Researcher: The surface this nanobody covers on a DJ-1/PfpI family protein from Paenibacillus odorifer spans a helical stretch, a loop and neighbouring strands. Numbering runs sequentially along each chain, without any antibody scheme.

Target: MRKEVLMFLSNGYADWESGYISAELNKPESEYKVSTVALTSDNVKSMGGFTVVPDYTIDSLPAQYEMLILIGGTGWKDNSAITPVIEKCLQESVPIAAICDATTFFG

Starting nanobody: QVQLQESGGGLVQAGGSLRLSCAASGNTSSIIGYGWYRQAPGKEREFVAGILIGLPNYADSVKGRFTISRDNAKNTVYLQMNSLKPEDTAVYYCAARDLMTGELYWGQGTQVTVSS

Co-folded model of the target and the binder:
Amino acid sequence: MRKEVLMFLSNGYADWESGYISAELNKPESEYKVSTVALTSDNVKSMGGFTVVPDYTIDSLPAQYEMLILIGGTGWKDNSAITPVIEKCLQESVPIAAICDATTFFG
Amino acid sequence: QVQLQESGGGLVQAGGSLRLSCAASGNTSSIIGYGWYRQAPGKEREFVAGILIGLPNYADSVKGRFTISRDNAKNTVYLQMNSLKPEDTAVYYCAARDLMTGELYWGQGTQVTVSS
Repeated sequence: MRKEVLMFLSNGYADWESGYISAELNKPESEYKVSTVALTSDNVKSMGGFTVVPDYTIDSLPAQYEMLILIGGTGWKDNSAITPVIEKCLQESVPIAAICDATTFFG
Repeated sequence: QVQLQESGGGLVQAGGSLRLSCAASGNTSSIIGYGWYRQAPGKEREFVAGILIGLPNYADSVKGRFTISRDNAKNTVYLQMNSLKPEDTAVYYCAARDLMTGELYWGQGTQVTVSS
């Protein structure tokens, strides 16, 4: 059984961060599988222009998952609605990985 | 410009344990993951264990026996090897993946020899 990892995507997310991590974790031999999460059920547009339909919203998360991954991008101040999910992860000792390198390209 | 230095290799009897260390130096700010690979004489280098953003993953041949971990404060990655078998004899290499360039950096390797 593969362990579920949640990848949070918001408009303007960095394709190279999400693409590399999800491709590696979703390999057939991996112990993990990646599902996407967004603030709402609306489609999410990447920095590179791809449109993604999220697997979950912050209101529809699975009961258990191994990690929450926060993908960087140009809109992070607008994502305050993720705060309750982050707080729950901290309370339950679910690891959070934040990938911030993309923001250095845009000031 | 990441340098990797392995240590902890040596000779051990079957059933024994060793802990390998990999110290990373230089600009590690875009390193997304670390891994251990091994190469036995006459064989190709093979994946042993990796840690990507804190998520460990293992080759089937070592699951349950080896544990990869990272100490962020020391910028060091470890491979705890338990229940060692003669088949584990190899040179073990540390590797690091740069997210921004896609480059894979390698250490020089450390010899592990498991005697029966």

How do the two meet?

Modeller: All structures here are computed, as is every judgement of whether binding rises, falls or holds; nothing is measured. The binder's I32, in CDR1, lies against target Y20 and I21. In CDR2, L52, I53 and L55 cover a largely hydrophobic patch that includes target I21, L25, M67 and I69, while P56 and N57 hydrogen-bond to target Y32 and E31. From CDR3, R97 and L99 reach target Y20. We compare each mutant with the parent, the best design so far.

Researcher: Take G54T/N57Y, in CDR2. True or false: this mutant and the parent should bind about equally?

Modeller: False; it is predicted to bind far worse. In the parent, binder G54 has no steady contact, and N57 hydrogen-bonds to the backbone of target E31. The mutant has no reliable placement, so its contacts can't be read. Threonine could restrict a turn that needs glycine, or tyrosine could disturb the loop contact; the pair doesn't tell us which.

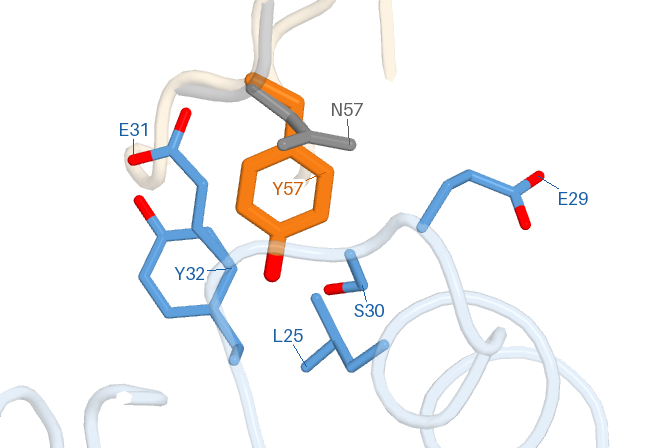
N57Y laid onto the parent's pose near target L25 and E29 to Y32, with the old side chain gray, the new one orange and target residues blue. In every panel, a dashed line is a polar contact in that particular model; the text goes by what most predictions agree on, which may be fewer bonds.

Researcher: What is the verdict on I32F/G33K/L52V/I53L, across CDR1 and CDR2: tighter, looser or the same?

Modeller: Much tighter, by prediction, and this becomes the parent. Binder F32 keeps target Y20 and I21 and adds E24. K33 forms a salt bridge with target E24 where glycine had no steady contact, though it sits near the like-charged target K27. V52 keeps target L25 but lets go of E24, and L53 trades target M67 for I99. Binder L99 gains target I21, while R97 loses its contacts with Y20. Fuller helix coverage and a new charge pair plausibly help, but the four edits share the credit.

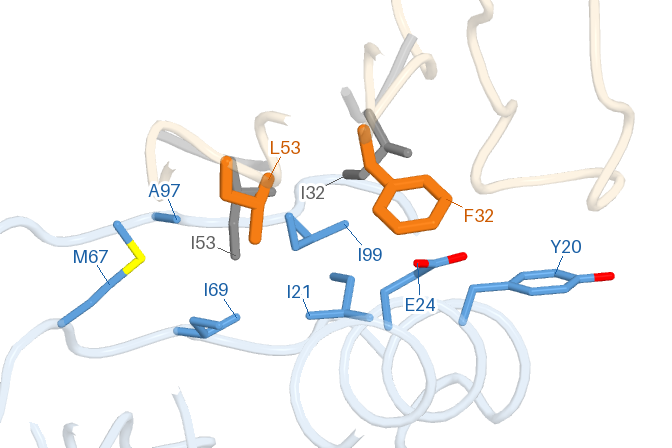
I53L and I32F with target Y20, I21, E24, M67, I69, A97 and I99.

Researcher: Is binding up, down or flat after K33R?

Modeller: Predicted flat, so the parent keeps lysine. Arginine preserves the contact and salt bridge with target E24 and is no longer close to target K27. That separation brings no evident gain, suggesting either long, positive side chain serves.

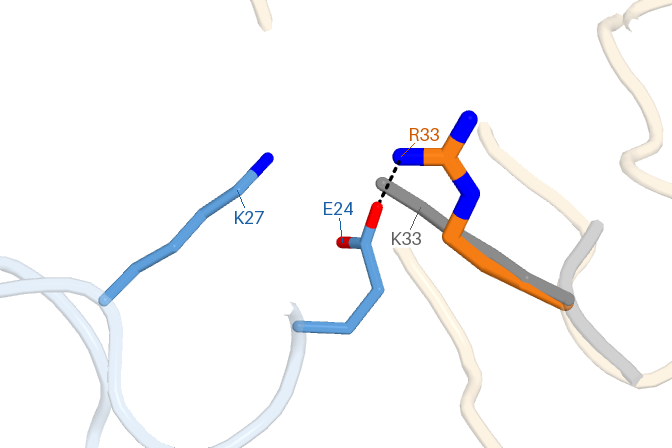
K33R with target E24 and K27.

Researcher: Any binding benefit from L55Y/P56I, in CDR2?

Modeller: None; it is a large predicted liability. The parent's L55 nestles against target L25, Y32 and M67, and the backbone of its P56 hydrogen-bonds to target Y32. The mutant finds no dependable pose. Tyrosine may crowd the leucine's space, or losing proline may loosen the loop.

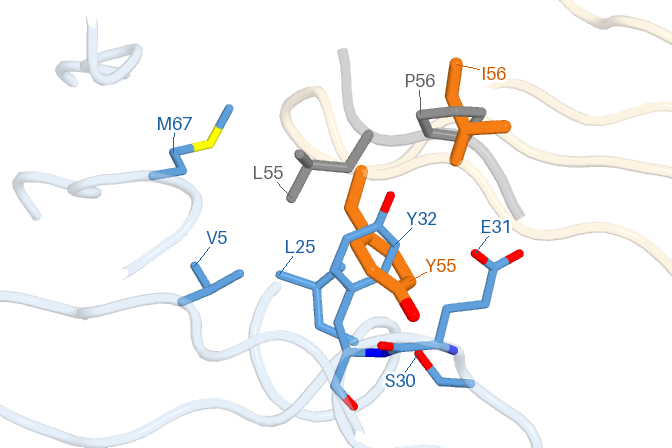
L55Y/P56I laid onto the parent's pose among target V5, L25, S30, E31, Y32 and M67.

Researcher: Which bin for F32G: stronger binder, weaker binder or no change?

Modeller: A far weaker binder, as modelled. The ring touched target Y20, I21 and E24, while glycine holds nothing steadily. Binder L99 also loses target E17. New contacts, from binder N57 to target S30 and binder M100 to target E17 and C100, don't compensate. This lone edit points to the ring as an anchor on the helix.

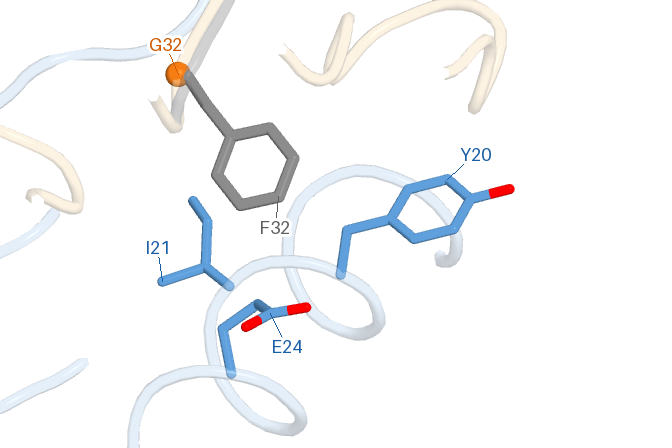
F32G with target Y20, I21 and E24.

Researcher: Is L53S/N57I/R97Y/M100S, in CDR2 and CDR3, harmful or helpful to the complex?

Modeller: Predicted to be very harmful. In the parent, L53 sits among target I21, I69, A97 and I99, N57 bonds to the backbone of target E31, R97 pairs with target E24, and M100 touches target W16. No trustworthy arrangement emerges for the mutant. Small, polar serine seems ill suited to hydrophobic surroundings, and tyrosine cannot make a salt bridge, but the blame can't be divided.

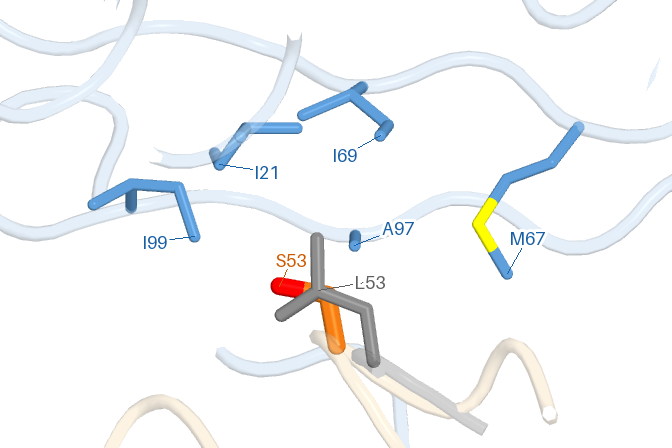
L53S with target I21, M67, I69, A97 and I99.

Researcher: Suppose I claim that L99N/G102H, in CDR3, binds about as well as the parent. True or false?

Modeller: False; the prediction is worse binding. Binder L99 rested on target E17, Y20 and I21, whereas asparagine only grazes that area. H102 meets target Y20 more fully than glycine did, but binder F32 loses target E24, and N57 loses its bond to target E31. The added histidine contact may not repay the loss of leucine's nonpolar surface.

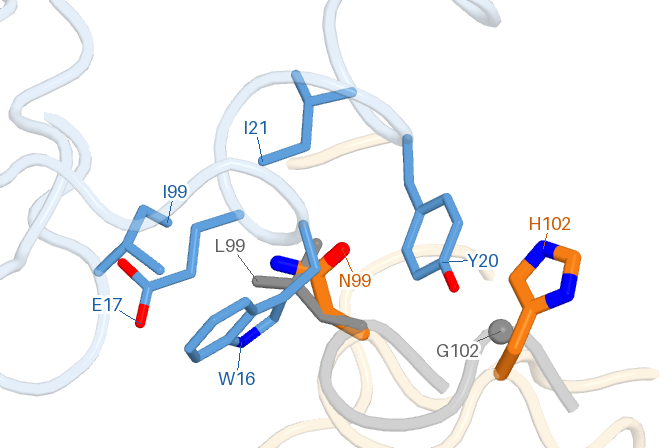
L99N/G102H with target W16, E17, Y20, I21 and I99.

Researcher: Tighter, looser or the same with D98R, also in CDR3?

Modeller: Looser, in the prediction. Neither aspartate nor arginine steadily touches the target, so the contacts don't explain it. An effect on the loop's shape or charge balance is only a guess.

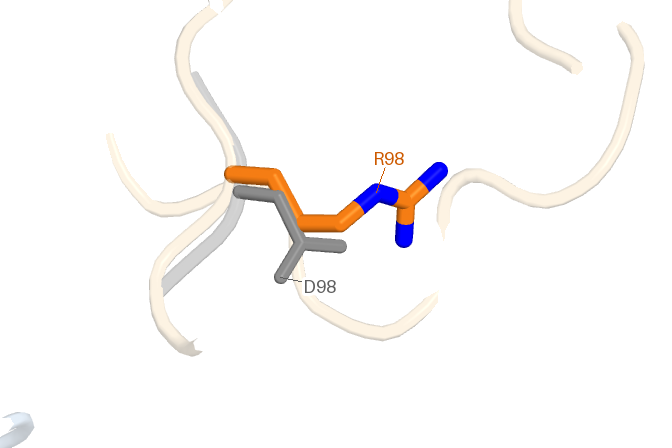
D98R, with no target residue close enough to draw.

Researcher: Does F32H/P56F send binding up, down or nowhere?

Modeller: Predicted binding goes sharply down. H32 gives up the ring's hold on target Y20, I21 and E24 and merely brushes target I99. F56 skims target Y32 without the backbone hydrogen bond. Binder F47 and N57 pick up contacts at target E29, S30 and Y32, so the binder may have shifted. Histidine's polarity could suit the helix poorly, but the proline is gone too.

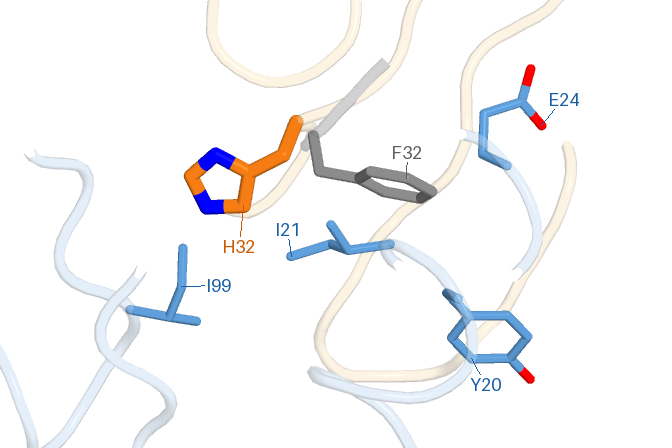
F32H with target Y20, I21, E24 and I99.

Researcher: Is there any benefit from F32W/P56G?

Modeller: None; the pair is an expected liability. Tryptophan reaches the same target Y20, I21 and E24, and G56 retains the backbone bond to target Y32. Yet binder N57 loses its bond to target E31, and L99 loses target I21. A bulkier ring or a more flexible CDR2 might unsettle these neighbours.

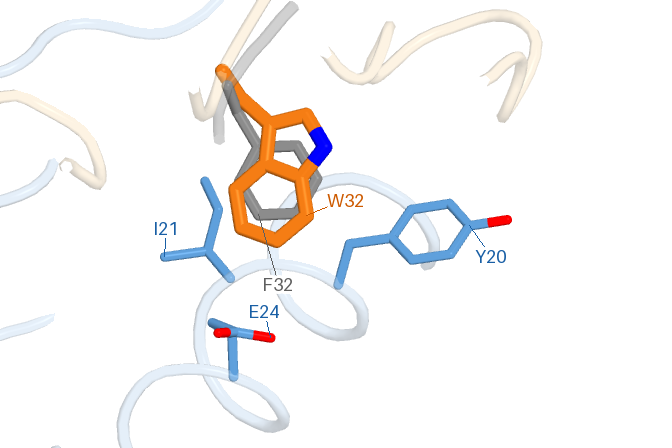
F32W with target Y20, I21 and E24.

Researcher: How would you sort F32I, which restores the starting residue: stronger, weaker or unchanged?

Modeller: Weaker, as computed. Isoleucine holds target Y20 but not I21 or E24. Binder L99 loses target I21 and M100 loses target W16, although N57 gains target S30 and Y32. This isolates one of the four earlier edits: in this parent, phenylalanine outperforms isoleucine, probably because its flat ring spans more helix.

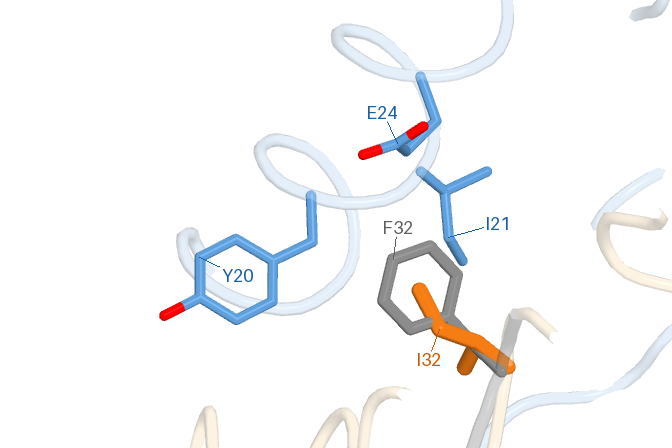
F32I with target Y20, I21 and E24.

Researcher: Does F32P/L53T/L55I/P56S help or harm?

Modeller: It is predicted to do great harm. The edits replace the ring on the target helix, both leucines in the hydrophobic patch and the proline beside target Y32. The mutant can't be placed with confidence. Lost nonpolar contact and altered loop shapes are both plausible causes.

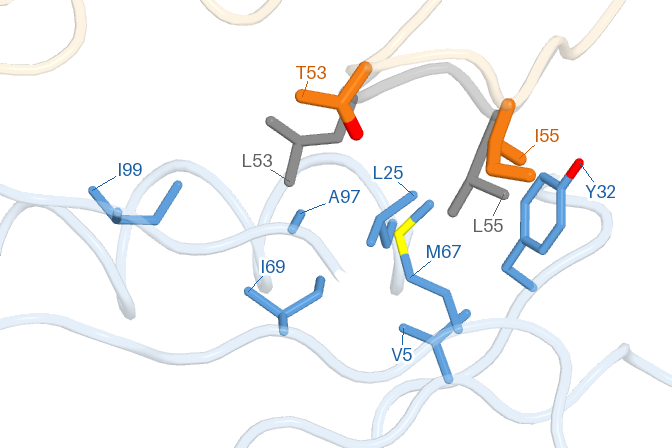
L53T and L55I laid onto the parent's pose among target V5, L25, Y32, M67, I69, A97 and I99.

Researcher: True or false: F32Q/K33E/L55Y/M100W should roughly match the parent?

Modeller: False; modelled binding is far worse. The parent uses these positions to cover target Y20 and I21, pair with E24, meet L25 and M67, and touch W16. The mutant's pose is too uncertain to inspect. Glutamate could repel target E24, and L55Y again appears in a poorly ranked mutant, though never alone.

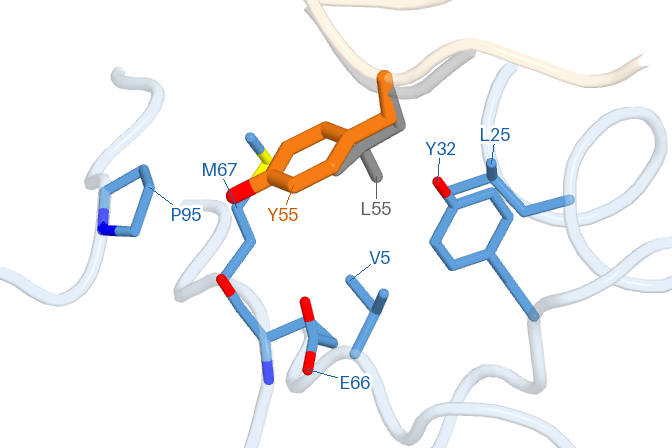
L55Y laid onto the parent's pose among target V5, L25, Y32, E66, M67 and P95.

Researcher: Your verdict on E103A/L104E, at the end of CDR3: tighter, looser or the same?

Modeller: Tighter, by prediction, and both edits pass into the new parent. Neither position steadily touches the target before or after, so contacts offer no explanation. Moving the negative charge one place along might affect how CDR3 sits.

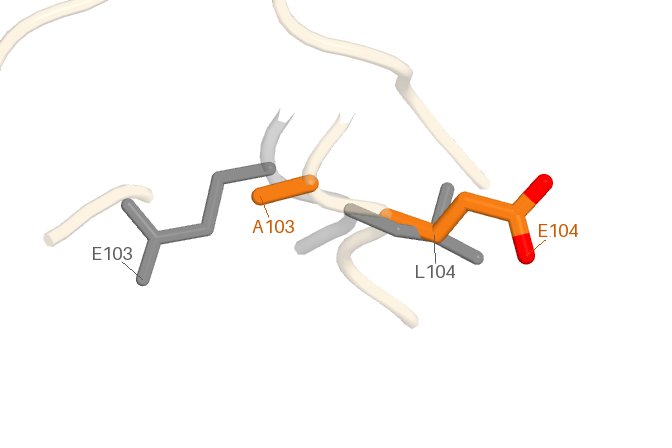
L104E and E103A, with no target residue near enough to draw.

Researcher: Up, down or flat after F32I/K33E/L53I/A103E?

Modeller: A long way down, in the prediction. I32 keeps target Y20 and I21 but loses E24. E33 hydrogen-bonds to target Y20, but puts a negative charge beside E24 in place of the salt bridge. I53 keeps target I69 and swaps I21 and I99 for M67; position 103 stays out of contact. Binder L99 trades target I21 for W16, and T101 loses its backbone bond to target Y20. Charge repulsion and a thinner hold on target I21 may both contribute.

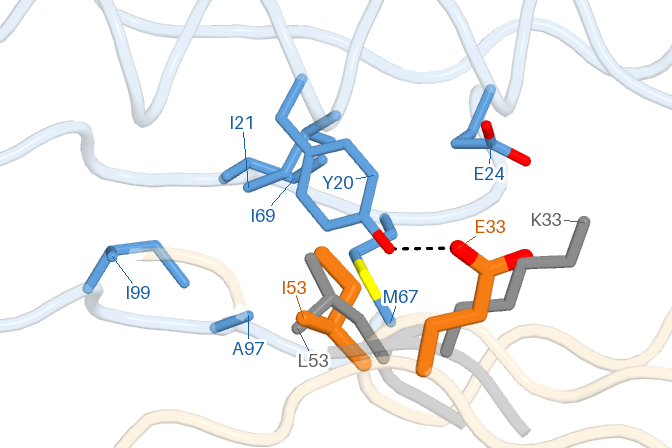
L53I and K33E with target Y20, I21, E24, M67, I69, A97 and I99.

Researcher: Any benefit from N57Y on its own?

Modeller: Yes, a predicted benefit, and it is kept. Asparagine touched target E31 and bonded to its backbone; tyrosine lies along target E29, S30, E31 and Y32. Binder F47 gains target E29, while Y58 loses a backbone bond to target E31 and R97 comes near the like-charged target K27. Broad ring contact seems to outweigh the lost hydrogen bonds. That casts suspicion on G54T in the first mutant, although the parent was different then.

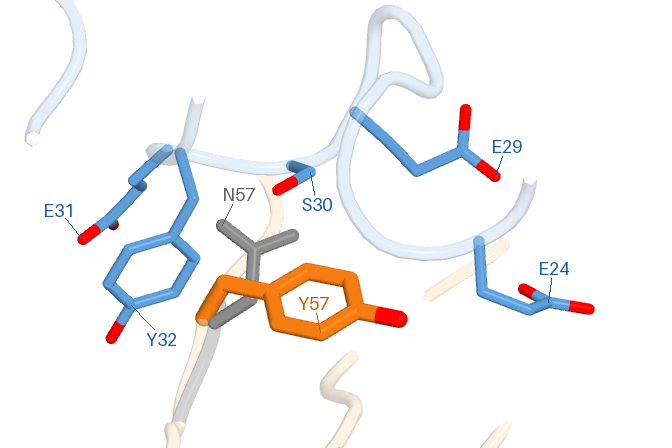
N57Y with target E24, E29, S30, E31 and Y32.

Researcher: Which design comes out best overall?

Modeller: That last mutant, carrying I32F/G33K/L52V/I53L/N57Y/E103A/L104E. It is predicted to bind far better than the start, with a confidently modelled interface.

Final nanobody: QVQLQESGGGLVQAGGSLRLSCAASGNTSSIFKYGWYRQAPGKEREFVAGIVLGLPYYADSVKGRFTISRDNAKNTVYLQMNSLKPEDTAVYYCAARDLMTGAEYWGQGTQVTVSS

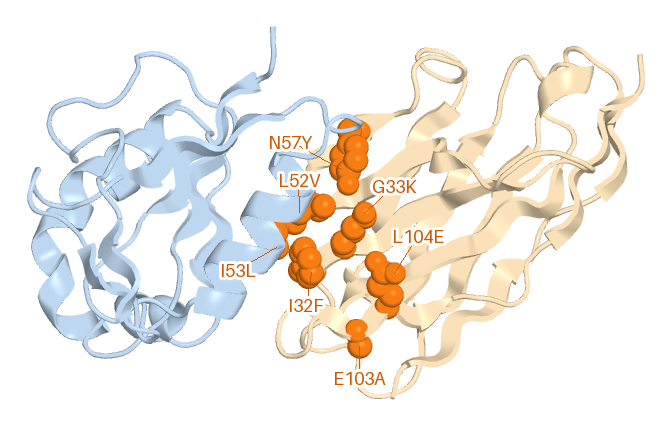
The whole final complex, with the target pale blue, the binder pale orange and side chains that differ from the start as orange spheres.

Researcher: So what does this target want from a binder?

Modeller: The predictions favor phenylalanine at binder position 32, across target Y20, I21 and E24, and tyrosine at 57, along target E29 to Y32. Single edits support both. Lysine or arginine serves at 33, pairing with target E24, which binder R97 also engages. With evidence only from combined edits, they favor leucines at binder 53, 55 and 99 against the target's hydrophobic surface, V52 beside target L25, and proline at 56. They also prefer D98 to arginine, and the A103/E104 pair, for reasons the contacts leave open.

Avoid shrinking the ring at 32. Be wary of glutamate at 33, polar or bulky replacements for those leucines, and changes to binder G54 or P56, remembering that each of these appears only alongside other edits.